Interface substitutions in an antibody Fv directed at acyl carrier protein

The starting design was an antibody Fv that sat against a helical, largely acidic face of its target, acyl carrier protein. All structures were computed, and every effect on binding is a prediction drawn from them rather than a measurement. Residues are numbered sequentially along each chain.

Target sequence: MTEQQILDKVQSIVSEQLGVERSQISPNASFTHDLGADSLDNVELVMAMEEEFDLEIPDSAAEQITTIQQAVDYILQHKKSLSQNNLSQNN

Starting design: VH: QVQLVQSGAEVKKPGASVKVSCKASGYTFTGYLIHWVRQAPGQGLEWMGYILIKWGITKYAQNFQDRVTMTRDTSISTAYMELSRLRSDDTAVYYCARPLGTSRLSNFLEYWGQGTTVTVSS VL: DIVMSQSPSSLSASVGDRVTITCKSSQSIYSIVWEKDLLAWYQQKPGKSPKLLIYWASTRASGVPDRFSGSGSGTDFTLTISSLQPEDFATYYCQQGAKVTTFGQGTKLEIK

Structure prediction before any mutation:
Amino acid sequence: MTEQQILDKVQSIVSEQLGVERSQISPNASFTHDLGADSLDNVELVMAMEEEFDLEIPDSAAEQITTIQQAVDYILQHKKSLSQNNLSQNN
Amino acid sequence: QVQLVQSGAEVKKPGASVKVSCKASGYTFTGYLIHWVRQAPGQGLEWMGYILIKWGITKYAQNFQDRVTMTRDTSISTAYMELSRLRSDDTAVYYCARPLGTSRLSNFLEYWGQGTTVTVSS
Amino acid sequence: DIVMSQSPSSLSASVGDRVTITCKSSQSIYSIVWEKDLLAWYQQKPGKSPKLLIYWASTRASGVPDRFSGSGSGTDFTLTISSLQPEDFATYYCQQGAKVTTFGQGTKLEIK
């Protein structure tokens, strides 16, 4: 997946769960301060991202993910790693 | 197999509080939400809220927000719902329920407790 | 809040009849992310807990007979029982799972 594809999916998840328009969800937006997420929202957003992207986000990583771009970067790093590992195992 | 077993019937006076328990078995308790739903005699189902068991984080229906507290004790796989400042119109059967799954399946309630009748009368 | 309106409030039918119950939501409950309508149907018999019949508008829950089917999208949904059995006399509730949850007011299905 490309960074833009990941960003698009993250924005859709956030838009639906927080009830904000996609146009308001800039990459630098903070979940809590800019988009109004409370602690329940943050846990549910993490769970939705784990399911959508088929990855685990440990609690320590989840605490460091406070903006849209940080979520995208984490997913990109871990999806790239999984893809590279899968290609190596298949080869 | 998944099972939710609730505490027994309660009779309370107006102004009192009630705490209903819901003991879960047959699955990883911390892996799922628990919802609470009530039903007054002859009436429909009314959602009260849920608790994310792992985190203890809650979401309450607006009309219960100031009177309900949902908690859990993970050491005994038990969820609790406490309703305070009881009124006669709080007379109902109270259910706990676990959803089908997580995330996209977390609001569809597959497993239900047997219900706890709470009667509020002077 | 999303209001769920069921129709009819009650109906009488005979064993073997085809029965339909409708549910309307005050706004769309379609999820773009999940590509599903977030609607469920429940059955409840007197003195018993509700039983999930259908989720995602049309997916039967485990162990639910195939005479129960769900259809519809967006705001308009239907539960159909293709050939009514004696054990199907109950109250039926729709439920939206899009914005937390709300239930319809129920439809009581009685034996004629």

In heavy-chain CDR-H2, Tyr50, Leu52, Trp55, Ile57 and Lys59 gathered around target Leu40 and Val43, with Tyr50 also hydrogen bonding to target Glu44. Heavy-chain Ser103 and Arg104, in CDR-H3, met target Glu51. In light-chain CDR-L1, Ser31 and Val33 engaged target Glu16, while Trp34 rested on target Ala48 and Glu51. Each step was compared with its parent, the best design up to that point.

The first step was heavy-chain p.Arg104Gln; relative to the parent, predicted binding deteriorated sharply. Arginine had lain against target Glu51 and formed a salt bridge with it, which neutral glutamine cannot do. This parent may have depended on that charge pair, although the variant could not be placed reliably on the target.

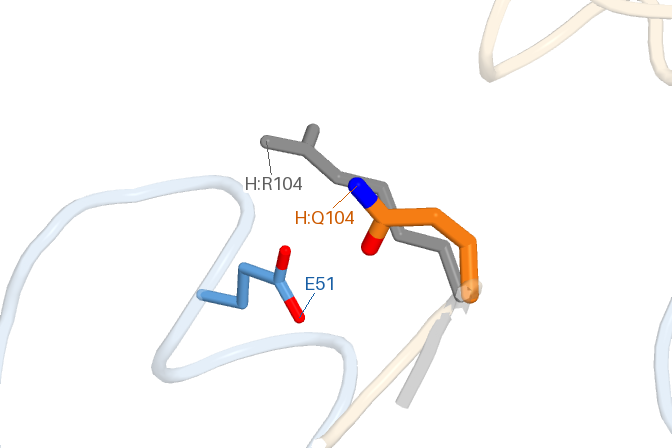
Heavy-chain p.Arg104Gln overlaid on the parent's pose, with the old side chain in gray, the new in orange and target Glu51 in blue. Dashes in these pictures mark polar contacts in a single prediction; the discussion ignores those that don't recur across predictions.

In the light-chain p.Ser31Asp variant, the modelled interaction was greatly weakened. Serine had hydrogen bonded to target Glu16. No dependable pose emerged, but aspartate would presumably replace a hydrogen-bond donor with a charge that repels the glutamate.

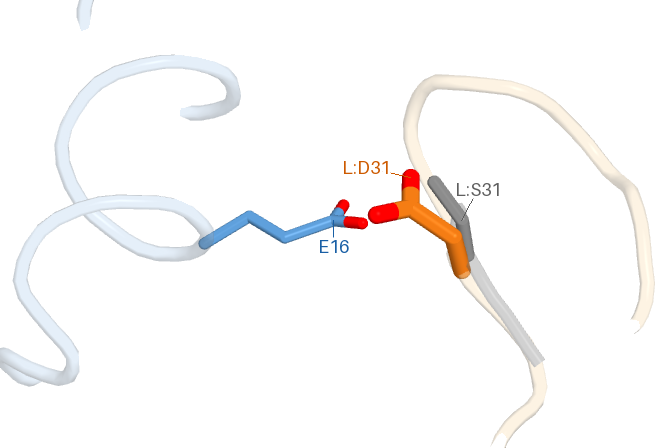
Light-chain p.Ser31Asp overlaid on the parent's pose beside target Glu16.

With the parent as the baseline, heavy-chain p.Thr102Arg raised predicted affinity. This CDR-H3 threonine had only grazed target Met47, whereas the longer, positively charged arginine formed a salt bridge with target Glu50, a plausible source of the gain. Light-chain Ile32 also acquired a backbone hydrogen bond to target Glu16. The substitution was carried forward.

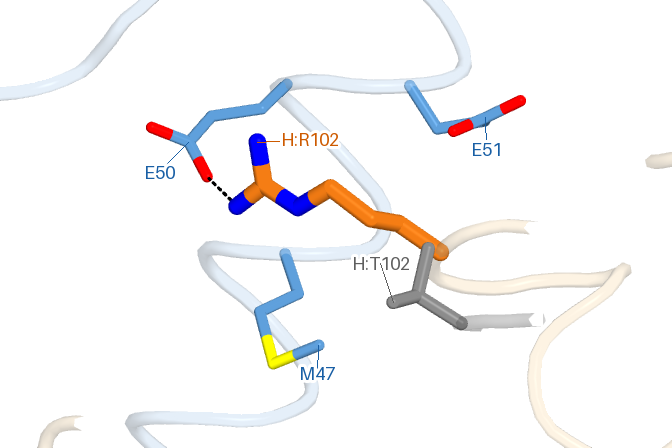
Heavy-chain p.Thr102Arg with target Met47, Glu50 and Glu51.

The next step concerned heavy-chain p.Ile57Leu/p.Arg104Ala, which helped predicted binding. Leucine kept the contact with target Leu40 and extended it to Val43. Arginine had only skimmed target Glu51 in this parent, perhaps explaining why it could now be spared, and alanine settled against target Glu44. Heavy-chain Leu52 also reached target Met47, and heavy-chain Arg102 gained a backbone hydrogen bond to target Glu51. Both substitutions were retained, their separate contributions unresolved.

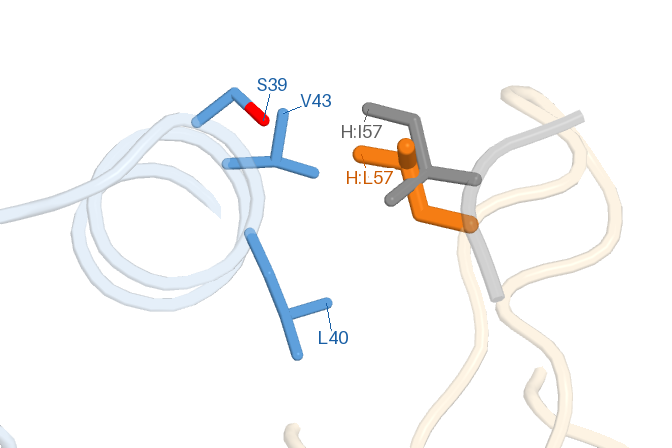
Heavy-chain p.Ile57Leu with target Ser39, Leu40 and Val43.

For heavy-chain p.Ser103Arg/light-chain p.Ser31Gln, computed binding fell far below that of the parent. The heavy-chain serine had touched target Ala48 and hydrogen bonded to Glu51 through both backbone and side chain; the light-chain serine had bonded to target Glu16. Longer side chains might have disturbed either arrangement, but the variant's placement was too uncertain to tell.

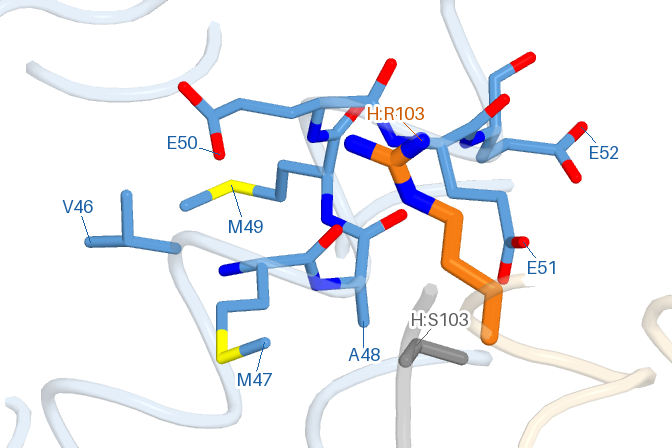
Heavy-chain p.Ser103Arg overlaid on the parent's pose beside target Val46 through Glu52.

In the heavy-chain p.Arg102Asn/light-chain p.Lys99Thr variant, the predicted interaction was much weaker. Asparagine lost the backbone hydrogen bond to target Glu51. The CDR-L3 lysine had formed salt bridges with target Asp41 and Glu44, whereas threonine merely brushed target Gln17 and Glu44. Removing a positive charge from this acidic pair was probably costly, though that change was not tested alone.

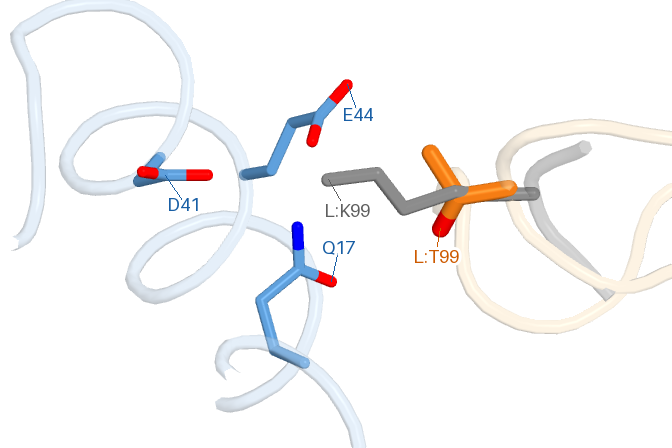
Light-chain p.Lys99Thr with target Gln17, Asp41 and Glu44.

Against the same parent, heavy-chain p.Trp55Leu/p.Ser103Thr lowered expected affinity. Tryptophan had spanned target Val43 and Met47, but leucine reached only Val43. Threonine lay against target Met47 and Glu51 and kept the side-chain hydrogen bond to the latter, while the backbone bonds from heavy-chain positions 102 and 103 disappeared. Reduced hydrophobic coverage or a less well seated CDR-H3 could account for the decline.

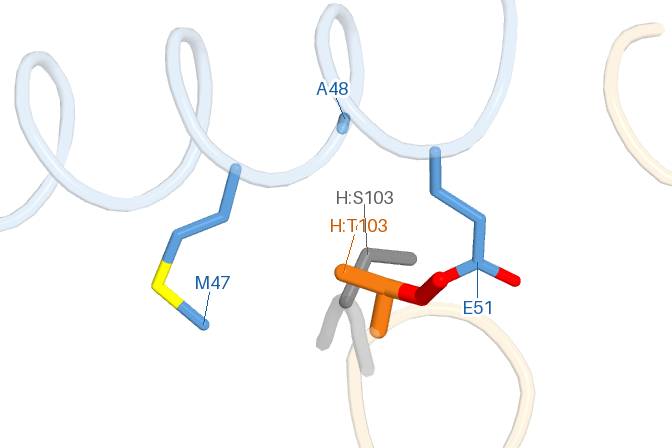
Heavy-chain p.Ser103Thr with target Met47, Ala48 and Glu51.

Next came heavy-chain p.Ser103Trp/light-chain p.Val33Thr, which left predicted binding about the same. Tryptophan gave up serine's side-chain hydrogen bond but kept the backbone one and spread across target Glu44, Met47, Ala48 and Glu51. Threonine retained valine's packing with target Ile13, lost that with Ser12 and Glu16, and added a hydrogen bond to Glu16. Gains and losses may have cancelled, and the parent was kept.

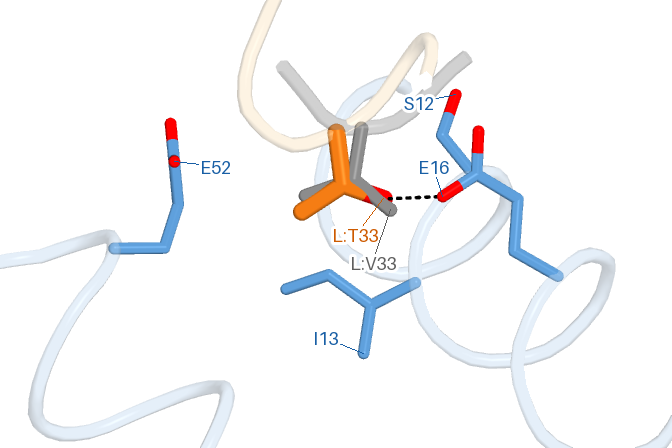
Light-chain p.Val33Thr with target Ser12, Ile13, Glu16 and Glu52.

With heavy-chain p.Leu57Asp, modelled binding persisted essentially unchanged. Aspartate still touched target Leu40 but no longer reached Val43. Tolerance of a short, charged residue suggested that leucine's extra hydrophobic contact contributed little. The substitution was not retained.

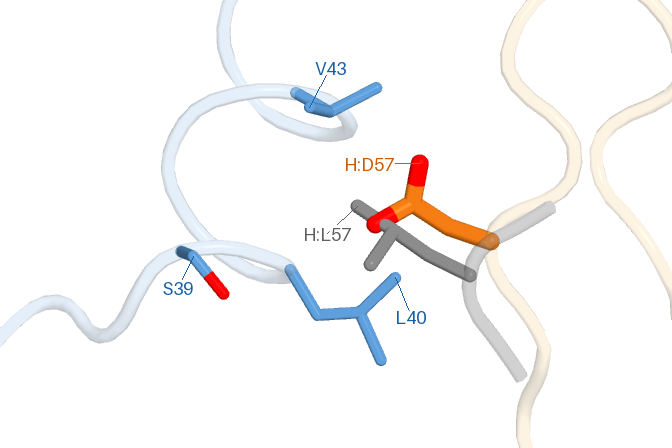
Heavy-chain p.Leu57Asp with target Ser39, Leu40 and Val43.

In the heavy-chain p.Arg102Gly variant, the predicted interaction was roughly preserved. Arginine had made a backbone hydrogen bond to target Glu51, which glycine scarcely contacted. The earlier salt bridge to target Glu50 was already absent from this parent, which may explain why the side chain was dispensable. The parent again remained in place.

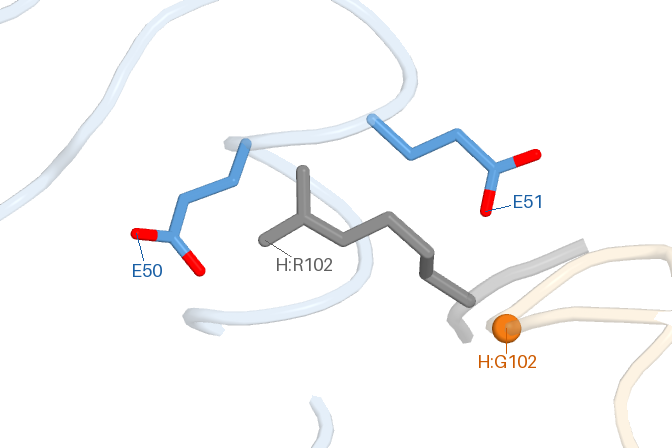
Heavy-chain p.Arg102Gly with target Glu50 and Glu51.

Relative to the parent, heavy-chain p.Ser103Tyr kept computed affinity near baseline. Tyrosine preserved the backbone bond to target Glu51, traded the side-chain bond for one to target Gln17, and lay across target Glu44, Met47 and Ala48. As with tryptophan, there appeared to be room for an aromatic ring but no net benefit, and serine was kept.

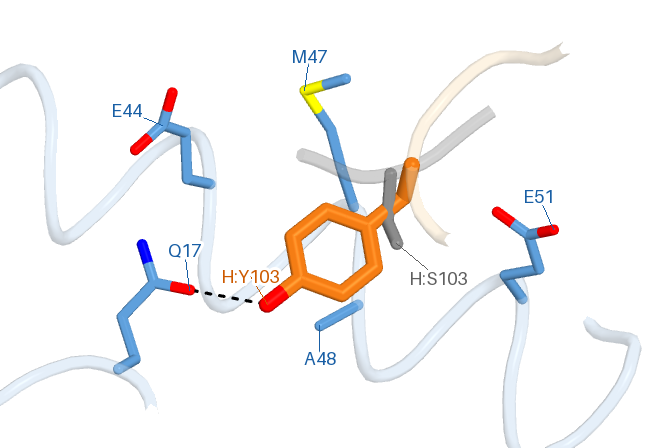
Heavy-chain p.Ser103Tyr with target Gln17, Glu44, Met47, Ala48 and Glu51.

The following step, heavy-chain p.Leu105Gln/light-chain p.Trp34Met, made little difference to predicted binding. The CDR-H3 leucine had rested on target Gln17 and Ala48; glutamine kept the latter contact and hydrogen bonded to target Glu51. Tryptophan was only marginally in contact with target Glu51 and Glu52 in this parent, as methionine was with Glu52, so little was probably at stake. Neither substitution was carried forward.

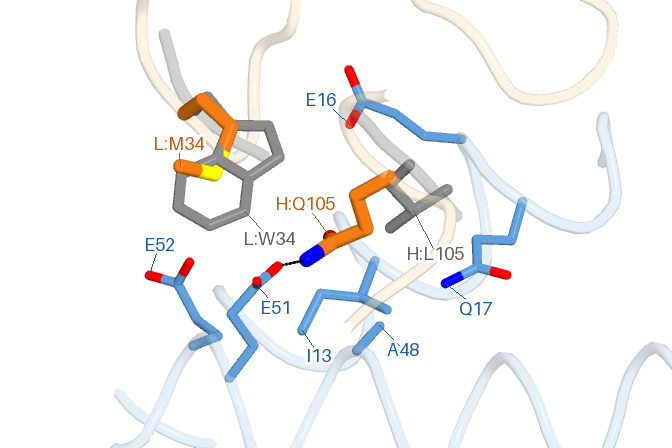
Heavy-chain p.Leu105Gln/light-chain p.Trp34Met with target residues including Gln17, Ala48, Glu51 and Glu52.

For heavy-chain p.Leu57Ile/light-chain p.Leu38Met, predicted binding improved over the parent. The restored isoleucine lay against target Ser39 and Leu40 instead of Leu40 and Val43. In CDR-L1, leucine had grazed target Glu16, and methionine made no consistent contact, so these local changes did not readily explain the gain. Subtle reseating was possible, since heavy-chain Ala104 took over from Arg102 in backbone bonding to target Glu51, and light-chain Trp34 reached target Ala48. This variant became the parent.

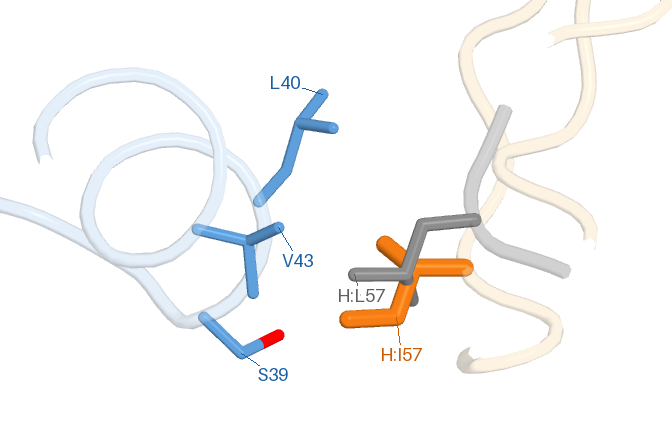
Heavy-chain p.Leu57Ile with target Ser39, Leu40 and Val43.

In the heavy-chain p.Tyr50Ile/p.Ile57Val variant, the computed interaction was severely weakened, and no trustworthy pose was obtained. Isoleucine cannot supply tyrosine's hydrogen bond to target Glu44, and valine offers less surface to target Ser39 and Leu40. Because position 57 had earlier tolerated aspartate, loss of the tyrosine seemed the likelier cause, though it was not isolated.

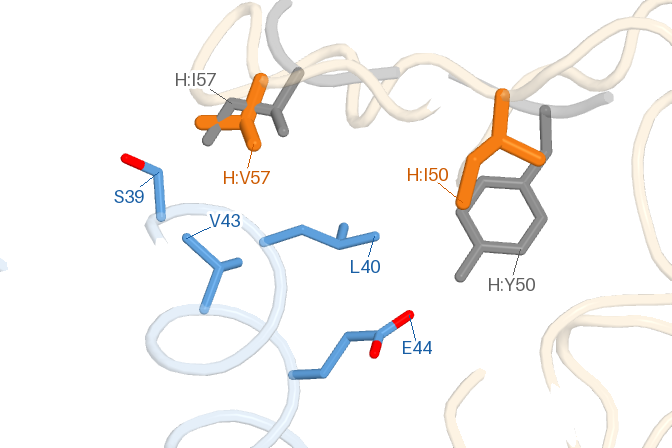
Heavy-chain p.Tyr50Ile/p.Ile57Val with target Ser39, Leu40, Val43 and Glu44.

With the parent as the baseline, heavy-chain p.Ile57Ala/light-chain p.Val33Ile greatly lowered predicted affinity. Alanine lost target Ser39 and hardly reached Leu40. The light-chain isoleucine kept valine's contacts with target Ser12, Ile13 and Glu16 and added a backbone bond to Glu16. However, neighbouring Trp34 lost its packing with target Ala48 and Glu51, and heavy-chain Ala104 its bond to Glu51. Either thinner CDR-H2 packing or added bulk in CDR-L1 could have been responsible.

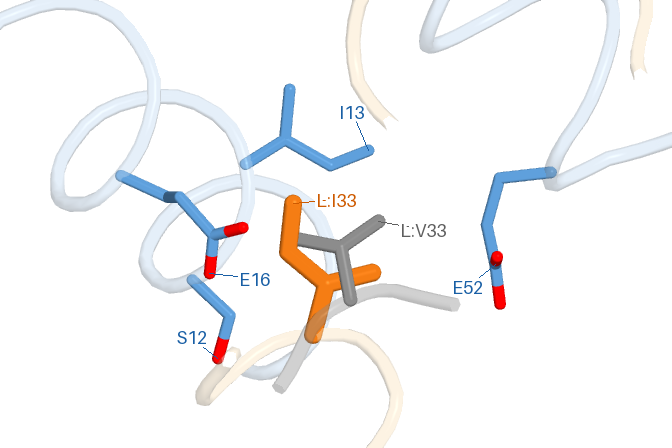
Light-chain p.Val33Ile with target Ser12, Ile13, Glu16 and Glu52.

Another step introduced light-chain p.Ser31Lys/p.Trp34Ser, which badly hurt modelled binding. Despite its complementary charge, lysine only brushed target Glu16, to which serine had hydrogen bonded. Replacing tryptophan removed its packing with target Ala48, Glu51 and Glu52. Both losses may have mattered, and added positive charge did not make up for them.

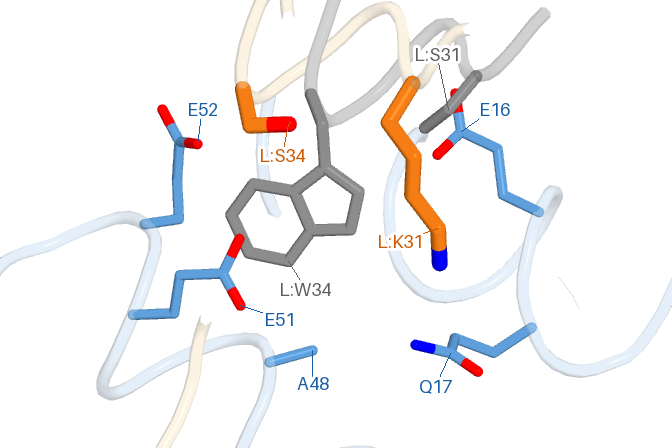
Light-chain p.Ser31Lys/p.Trp34Ser with target Glu16, Gln17, Ala48, Glu51 and Glu52.

For heavy-chain p.Trp55Ala/p.Ser103Thr, expected binding deteriorated steeply, and the complex could not be modelled with confidence. Tryptophan had covered target Val43 and Met47, while serine had contacted target Glu51. The same threonine had been less damaging alongside leucine at position 55, suggesting that hydrophobic bulk there mattered, although the parents differed.

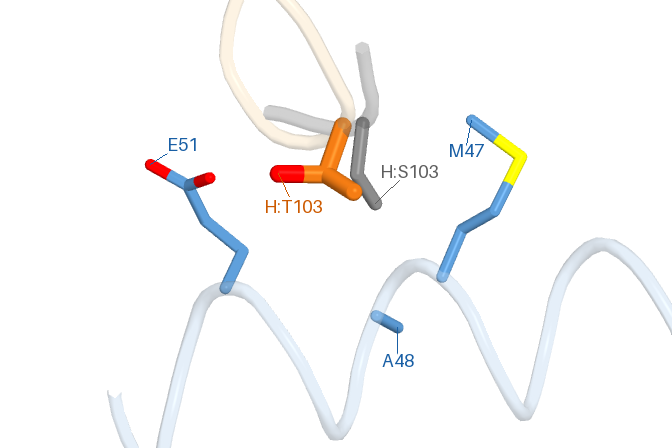
Heavy-chain p.Ser103Thr with target Met47, Ala48 and Glu51.

The best design overall carried heavy-chain p.Thr102Arg/p.Arg104Ala and light-chain p.Leu38Met, with heavy-chain position 57 returned to isoleucine. It was predicted to bind far better than the starting design, through a confidently modelled interface.

Final design: VH: QVQLVQSGAEVKKPGASVKVSCKASGYTFTGYLIHWVRQAPGQGLEWMGYILIKWGITKYAQNFQDRVTMTRDTSISTAYMELSRLRSDDTAVYYCARPLGRSALSNFLEYWGQGTTVTVSS VL: DIVMSQSPSSLSASVGDRVTITCKSSQSIYSIVWEKDMLAWYQQKPGKSPKLLIYWASTRASGVPDRFSGSGSGTDFTLTISSLQPEDFATYYCQQGAKVTTFGQGTKLEIK

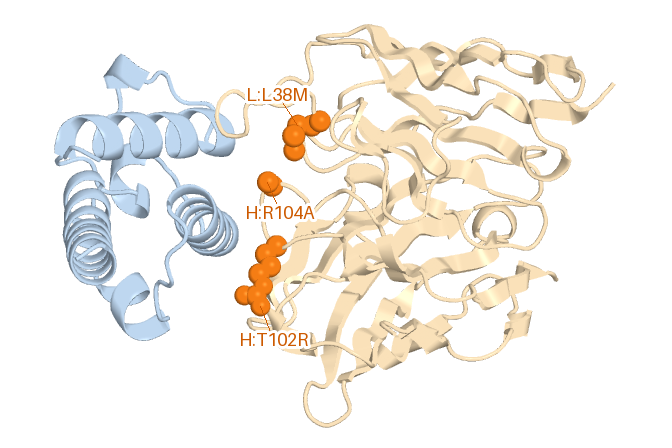
The final complex, with the target in pale blue, the binder in pale orange and side chains differing from the start as orange spheres.

Taken together, the predictions favored hydrophobic coverage of target Leu40, Val43 and Met47, supplied by heavy-chain Leu52, a large aromatic at Trp55 and the more replaceable Ile57. They also favored well-placed partners for the surrounding acids: the hydroxyls of heavy-chain Tyr50 for target Glu44 and light-chain Ser31 for target Glu16, and the backbone of heavy-chain Ser103 and Ala104 for target Glu51. Light-chain Val33 provided compact packing against target Ser12 and Ile13, and light-chain Trp34 a broad surface over target Ala48, Glu51 and Glu52. Heavy-chain Lys54 paired with target Asp59, but was never varied.

Positive charge appeared useful only where it reached a partner, and heavy-chain positions 102 and 103 accepted glycine and aromatic residues, respectively, without predicted gain. The models argued most directly against an acid at light-chain position 31, and against removing heavy-chain Arg104 while it held a salt bridge. On the less certain evidence of paired substitutions, they also disfavored long side chains at light-chain position 31, very small ones at heavy-chain positions 55 and 57 or light-chain position 34, and the loss of heavy-chain Tyr50 or light-chain Lys99.